Minibinder mutations against the bacterial transcription elongation factor GreA

Target sequence (GreA): MKPMYLSKEQFDKLTSELAQMKREDRNKAIRDIAEAREKGDLSENAEYHAAKEKQALVERKIARLEETLSRARIMTDDMMNNDQVHVGSRVTLMDVKTKRQIAYELVPTAEFHTYDVDAVSVDSPVGKALVGKKVNDIVEIKIPAGLVSYRIVNIQ

Starting binder sequence: MSEEEKEEEIVDFFLEYFSDLYDKPEGEEPIREILRLLIRNGYTPADRKLVFEYVKNMDSEELEEFLEEVEEFFEEENR

Predicted starting complex, target first:
């Protein structure tokens, strides 16, 4: 598994979010299941089944964040520059075929950027292709529709 | 709110965000399922935006075929 380089601030934030999910979300899921069980027949109880599904999702989110943190390495100040794409970079790309430009911000995980249309996780197809690259590099990204080629125009 | 309801809220948001690209009622359900697959497989909003550039001009039959390709793509990645 490739290491993920984070600033100390980003690492501390994710660590705090993991602790909060374990303390709050996990416990709420347990309580919701217990409340649903008090309301009757479990086999046809929609509230119970919804609560079990939520528990599974909470545990999956926790596992993903634990895996992210297990790969994490803290960047030194020298590593936090604009010569290469890293977590926290804002990258401007140009589609090689269409010449359209788009900008993305690389984030450690999508779990906290649900509605941010410019956020890209370093584990997603786009993010994996961009980490460590430099201005003028061409990257190819495999998506369900095929291969897309971008040239990196700017790193902020 | 259940996780299924949260997922549908995300799907609704993205359909509205892309509404200028997508105005065909009969194509909406394949698009919704494509979005669900992208979300479930960790695709970020930026990745979803890229996929939408490909689907914006597809008719309903093309969308159904593309949905099958998306399903196969993720089955191969998740093996």
């Amino acid at each position: 598994m490739k290491p993920m380089y984070l600033s100390k601030e980003q690492f501390d934030k994710l660590t705090s979010e993991l602790a909060q999910m374990k303390r709050e979300d996990r416990n709420k899921a347990i309580r919701d299941i217990a409340e649903a069980r008090e309301k009757g027949d479990l086999s046809e109880n929609a509230e119970y089944h919804a609560a079990k599904e939520k528990q599974a999702l909470v545990e999956r989110k926790i596992a993903r964040l634990e895996e992210t943190l297990s790969r994490a390495r803290i960047m030194t100040d020298d590593m936090m520059n604009n010569d290469q794409v890293h977590v926290g970079s804002r990258v401007t790309l140009m589609d090689v075929k269409t010449k359209r430009q788009i900008a993305y911000e690389l984030v450690p995980t999508a779990e906290f950027h649900t509605y941010d249309v410019d956020a890209v996780s370093v584990d997603s197809p786009v993010g994996k292709a961009l980490v460590g690259k430099k201005v003028n590099d061409i990257v190819e990204i495999k998506i369900p529709a095929g291969l897309v080629s971008y040239r990196i125009v700017n790193i902020q | 709110m259940s996780e299924e309801e949260k997922e549908e809220e995300i799907v609704d948001f993205f359909l509205e965000y892309f509404s200028d690209l997508y105005d065909k009622p009969e194509g909406e359900e394949p698009i919704r399922e494509i979005l669900r697959l992208l979300i479930r497989n960790g695709y970020t909003p930026a990745d979803r935006k890229l996929v939408f550039e490909y689907v914006k001009n597809m008719d309903s039959e093309e969308l159904e075929e593309f949905l099958e390709e998306v399903e196969e793509f993720f089955e191969e990645e998740n093996r």

The starting design, a 79-residue helical minibinder, covers neighbouring patches of GreA. Binder helix 1 lies along the target loop containing Thr114, Tyr115 and Val117. The start of binder helix 3 meets target Tyr104 and the stretch from Ala119 to Val126, while binder helix 4 rests against target Lys142, Ile143, Pro144 and Ala145.

All structures and outcomes here come from computation, and none is measured in an assay. Each trial is built on the current lead, the best design up to that point, and compared with it.

Trial 1. With p.Glu3Gly, the design ranks about the same as the starting binder. Glu3, in binder helix 1, lies against target Leu57 and forms a salt bridge with target Lys61. Glycine gives up both and only grazes target Glu53, while binder Leu50 picks up target Val126. The salt bridge appears dispensable, as solvent-exposed charge pairs often are. The starting design remains the current lead.

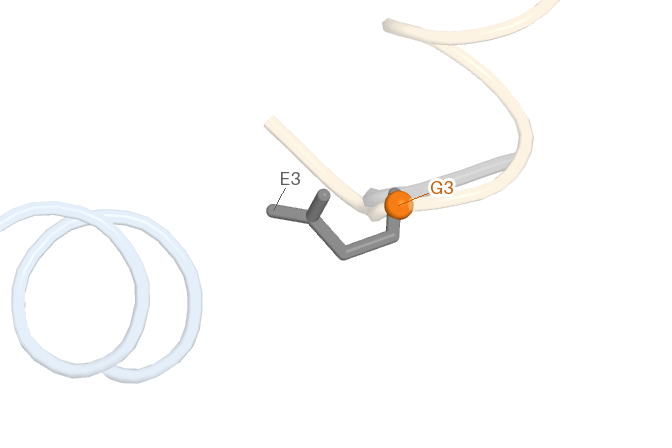
The site of p.Glu3Gly, with the old binder overlaid on the new pose, the old side chain gray, the new residue orange, and no target residue (blue in the close-ups) near enough to draw. Throughout, dashed lines are the polar contacts of just the one model drawn; the discussion ignores those that don't recur across predictions.

Trial 2. The predicted effect of p.Glu3Asp is neutral. Aspartate keeps the negative charge on a shorter side chain and makes no consistent contact with GreA. Elsewhere, binder Glu77 gains a salt bridge to target Lys142. This again suggests that little depends on position 3, and Glu3 stays.

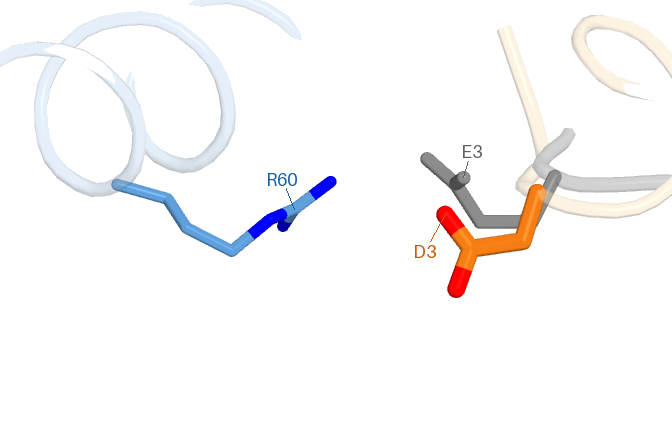
The p.Glu3Asp mutation near target Arg60, with the old binder overlaid on the new pose.

Trial 3. Together, p.Arg40Leu and p.Phe73Leu rank lower. Arg40, in binder helix 2, has no regular target partner, whereas Phe73, in helix 4, covers target Lys142, Ile143 and Pro144. The variant cannot be placed reliably, so its contacts are unknown. Losing a broad aromatic face is a plausible cause, but replacing Arg40 could also disturb the binder itself. Neither mutation is kept.

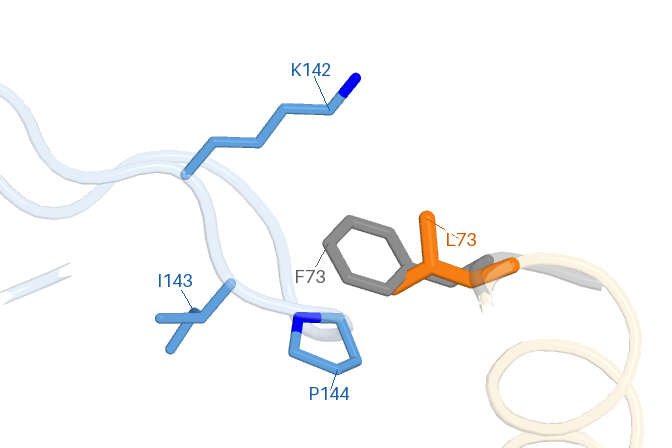
The p.Phe73Leu mutation beside target Lys142, Ile143 and Pro144, with the variant overlaid on the earlier design's pose.

Trial 4. The p.Asp47Glu variant is expected to be a stronger binder. Asp47, in binder helix 3, hydrogen-bonds to target Ser124 and the backbone of target Val126. Glutamate keeps these bonds and also packs against target Pro125 and Val126, so its extra methylene probably lets it fit the site more closely. Binder Tyr43 gains target Ile143 as well. The improvement comes despite binder Leu50 leaving target Tyr150, and despite lost salt bridges from binder Lys49 and Glu53 to target Asp118 and Arg100, respectively. This variant becomes the current lead.

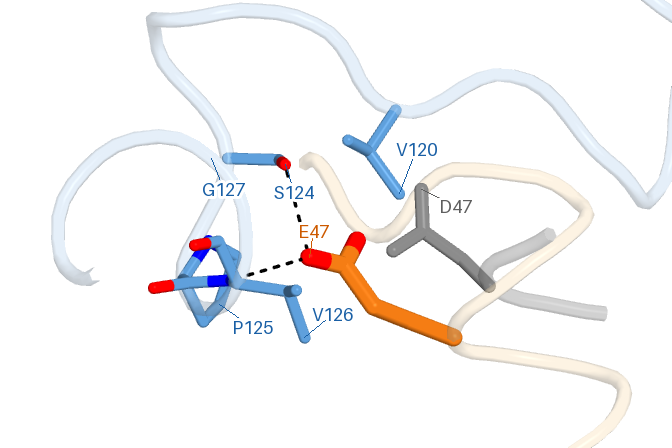
The p.Asp47Glu mutation among target Val120, Ser124, Pro125, Val126 and Gly127.

Trial 5. For p.Ala46Pro, the predicted effect is strongly positive. In the current lead, binder Ala46 packs only against target Tyr104. The proline ring retains that contact and extends across target Val117, Asp118, Ala119 and Val120, apparently filling space that a methyl group leaves open. Position 46 is also in the first turn of helix 3, where proline can stiffen the backbone without breaking a helical hydrogen bond. Pro46 joins Glu47 in the current lead.

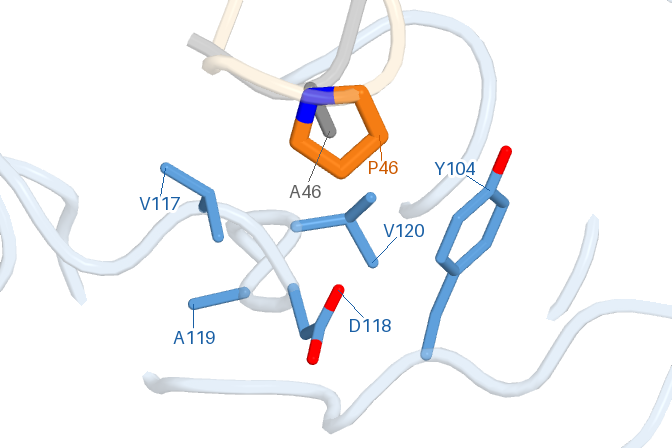
The p.Ala46Pro mutation with target Tyr104, Val117, Asp118, Ala119 and Val120.

Trial 6. Combining p.Tyr17Met with p.Glu47Gln gives a design that ranks far lower. Beforehand, Tyr17 in binder helix 1 rests on target Val117, and binder Glu47 holds the target's Ser124 to Val126 segment. No dependable pose emerges for the variant. Glutamine has the length of glutamate but lacks its charge, which may weaken the hydrogen bonds, and methionine replaces a rigid ring with a flexible chain. Either could be responsible, and both are dropped.

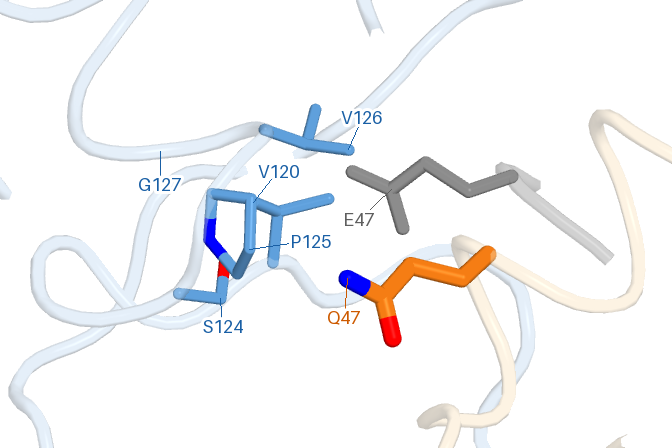
The p.Glu47Gln mutation with target Val120, Ser124, Pro125, Val126 and Gly127.

Trial 7. The pair p.Lys6Arg and p.Pro45Phe ranks higher. Lys6, in binder helix 1, has no lasting target contact. Arginine forms a salt bridge with target Glu111, though it also approaches the like charge of target Arg60. At the start of binder helix 3, Pro45 touches target Asp116 and Val117, while phenylalanine packs on Val117 alone, perhaps covering that nonpolar side chain better. Binder Ile10 and Phe14 lose target Tyr115, and binder Thr44 loses target Ser121. This trial cannot divide the credit, and both mutations enter the current lead.

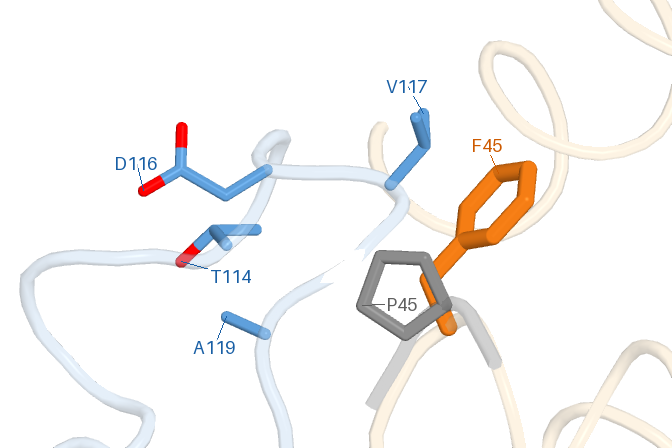
The p.Pro45Phe mutation with target Thr114, Asp116, Val117 and Ala119.

Trial 8. Introducing p.Arg6Asn leaves the ranking essentially unchanged. The short, neutral asparagine only brushes target Leu57, losing both the salt bridge to target Glu111 and the unfavorable approach to target Arg60. These effects may cancel, or both may be small. The current lead keeps Arg6.

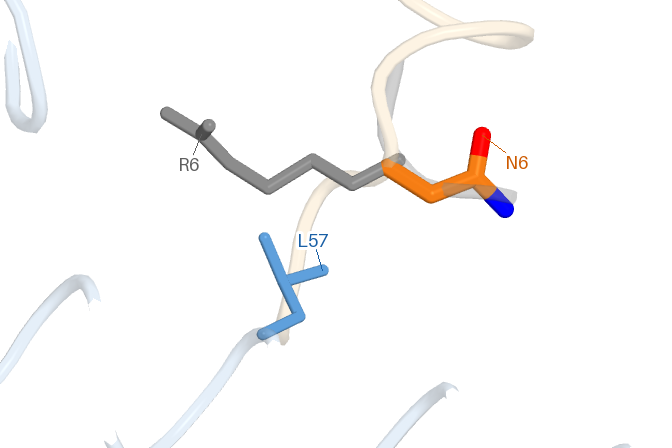
The p.Arg6Asn mutation near target Leu57, with the old binder overlaid on the new pose.

Trial 9. A much weaker binder is predicted for p.Arg6Trp with p.Thr44His. Tryptophan gives up the charge interactions of binder Arg6 and scarcely reaches target Thr114. Thr44, in the binder loop before helix 3, hydrogen-bonds to the backbone of target Ala119 and packs on target Val120. Histidine loses both and lies against target Ala110 and Ser121 instead. Since position 6 tolerates asparagine, the loss of threonine is the likelier cause, although a cost from the bulky tryptophan is not excluded. Neither is carried forward.

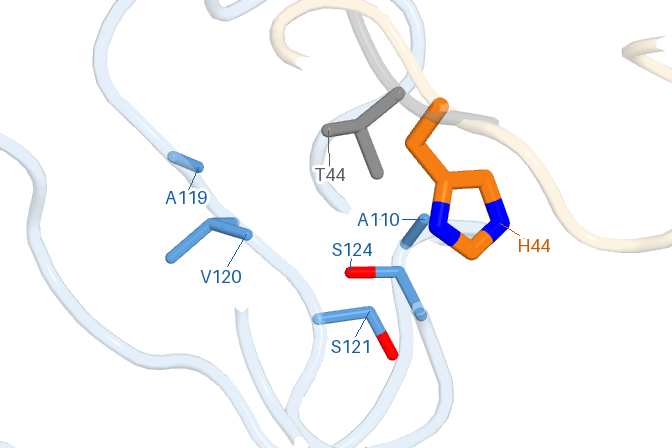
The p.Thr44His mutation with target Ala110, Ala119, Val120, Ser121 and Ser124.

Trial 10. The p.Tyr54Lys variant ranks level with the current lead. At this position in binder helix 3, tyrosine and lysine both pack on target Ala145, although binder Phe66 loses its own contact with that residue. The aliphatic part of lysine seems sufficient for so small a partner. Tyr54 is retained.

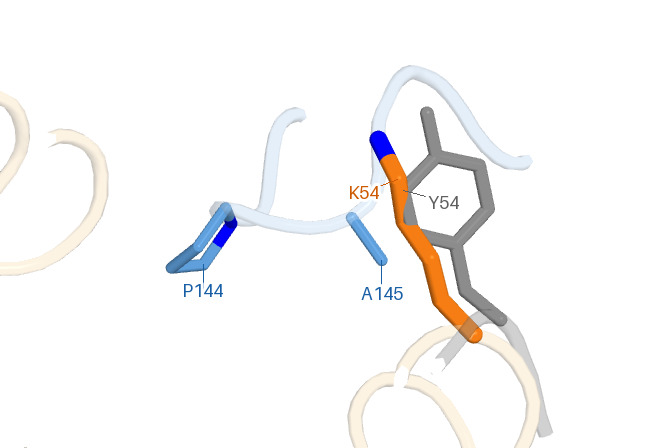
The p.Tyr54Lys mutation beside target Pro144 and Ala145.

Trial 11. No clear predicted effect follows from p.Ile10Ala. Ile10, in binder helix 1, packs on target Thr114, whereas alanine makes only glancing contact with target Thr114 and Tyr115. Binder Glu3 switches its salt bridge from target Arg60 to Lys61 and nears the like charge of target Asp25, and binder Phe66 leaves target Ala145. The isoleucine contact appears to contribute little, and the current lead is unchanged.

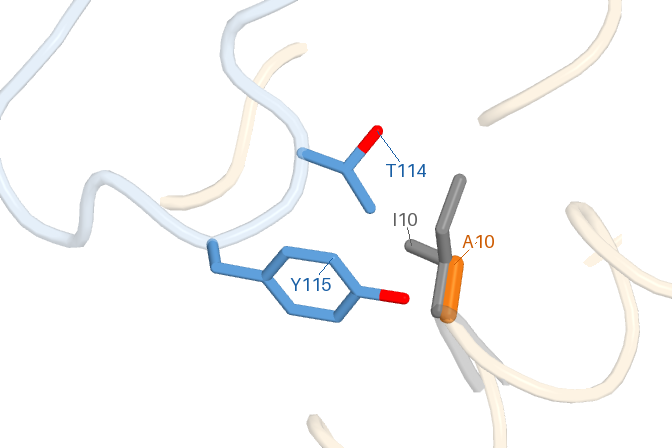
The p.Ile10Ala mutation beside target Thr114 and Tyr115, with the old binder overlaid on the new pose.

Trial 12. The predicted effect of p.Phe74Tyr is negative. Both rings pack on target Pro144 from binder helix 4, and the only other difference is a new contact between binder Glu3 and target Arg60. The contacts do not explain the decline. Possibly the added hydroxyl is too bulky or polar for its surroundings. Phe74 stays.

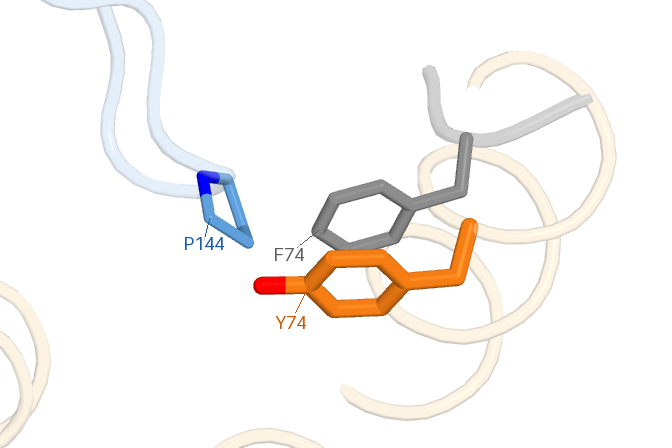
The p.Phe74Tyr mutation against target Pro144.

Trial 13. With p.Arg6Ala, the design is expected to bind about as well as the current lead. Alanine has no persistent target contact, so the interactions with target Glu111 and Arg60 disappear at no evident cost. Together with the asparagine result, this suggests that binder Phe45 supplies most of the gain in trial 7, though it is never tested beside the original Lys6. Arg6 remains.

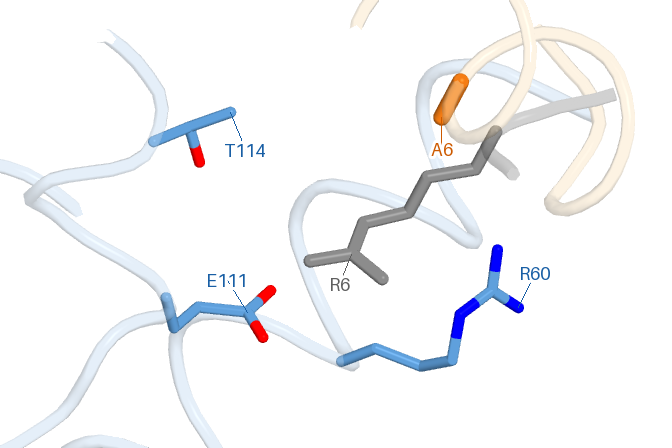
The p.Arg6Ala mutation with target Arg60, Glu111 and Thr114.

Trial 14. The combination of p.Leu38Ile and p.Phe74Trp ranks much lower. Leu38, in binder helix 2, packs on target Pro144, and the β-branched isoleucine loses that contact. Tryptophan at position 74 still touches Pro144. Binder Leu50 gains target Val148, but binder Thr44 loses its hydrogen bond to target Ala119, and binder Pro46 loses target Val117 and Asp118. Altered packing around Pro144 may therefore unsettle the neighbouring patch. A poor fit for a larger ring would agree with trial 12, but the mutations are not separated here. Both are discarded.

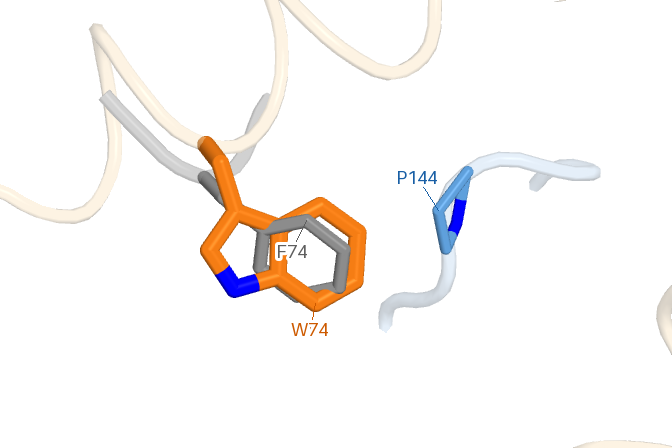
The p.Phe74Trp mutation against target Pro144.

Trial 15. For p.Val70Pro, the predicted effect is strongly negative. Binder Val70 packs on target Pro144, while proline loses that contact and the pose shifts. Binder Tyr43 comes away from target Ile143 and Pro144. Helix 1 makes new contacts, with binder Glu9 and Ile10 reaching target Tyr115 and binder Glu3 trading target Arg60 for Lys61, but these do not compensate. Unlike position 46, position 70 lies well inside its helix, where proline removes a backbone hydrogen bond and probably causes a kink. Val70 is kept.

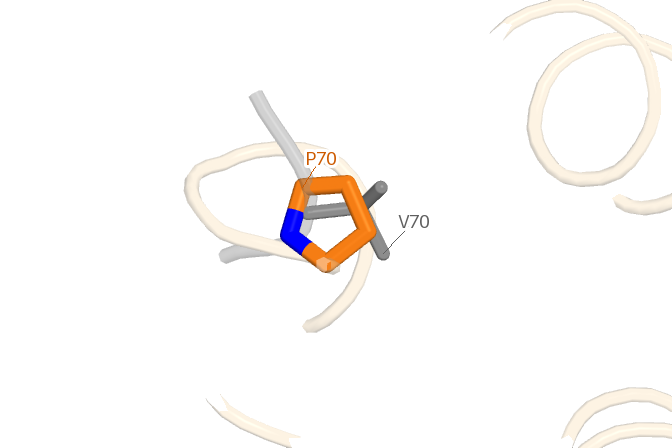
The p.Val70Pro mutation, with the old binder overlaid on the new pose and no target residue near enough to draw.

Trial 16. A design carrying p.Met1Asn and p.Leu38Arg is expected to be a far weaker binder. Met1, at the binder's N terminus, only skims target Glu53, while binder Leu38 packs on target Pro144. The variant's placement is too uncertain to assign contacts. Putting a charge into the nonpolar cluster around Pro144 is the more plausible cause, but neither mutation is tested alone, and neither is kept.

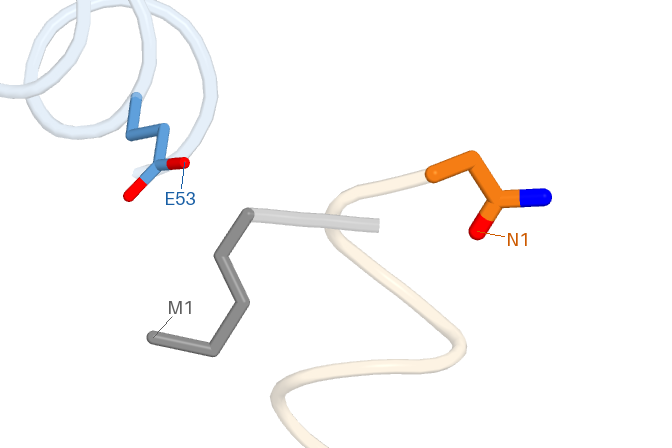
The p.Met1Asn mutation near target Glu53, with the variant overlaid on the earlier design's pose.

The best design overall comes from trial 7 and carries p.Lys6Arg, p.Pro45Phe, p.Ala46Pro and p.Asp47Glu. It ranks far higher than the starting design, and its interface is predicted with confidence.

Final binder sequence: MSEEEREEEIVDFFLEYFSDLYDKPEGEEPIREILRLLIRNGYTFPERKLVFEYVKNMDSEELEEFLEEVEEFFEEENR

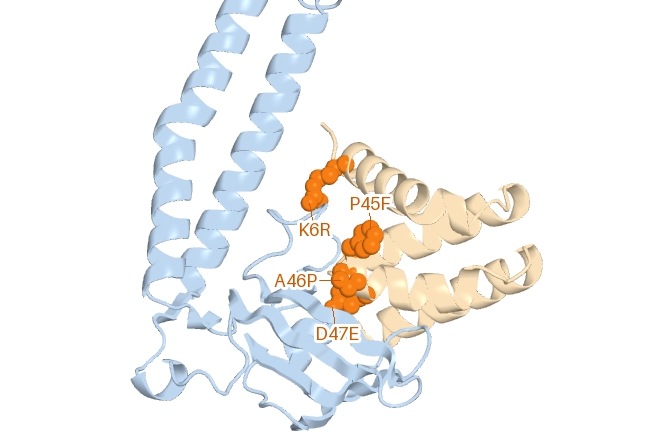
The whole final complex, with the target pale blue, the binder pale orange and side chains that differ from the start shown as orange spheres.

Against GreA, the predictions favor a close fit at binder positions 44 to 47. The clearest preferences are proline at 46, against target Tyr104 and Val117 to Val120, and glutamate at 47, long enough to pack on target Pro125 and Val126 while hydrogen-bonding to Ser124 and the Val126 backbone. Phenylalanine at 45 over target Val117, and threonine at 44 bonding to the backbone of target Ala119, also appear favored, on less direct evidence.

The predictions also favor a nonpolar cradle around target Pro144, formed by binder Leu38, Tyr43, Phe66, Val70, Phe73 and Phe74. They argue against proline within helix 4 and tyrosine at 74. Paired mutations add caution about tryptophan at 74, isoleucine or arginine at 38, leucine at 73, histidine at 44 and glutamine at 47. Binder positions 3, 6, 10 and 54 tolerate the single substitutions tried, and peripheral salt bridges seem to matter less than close packing and well-placed hydrogen bonds.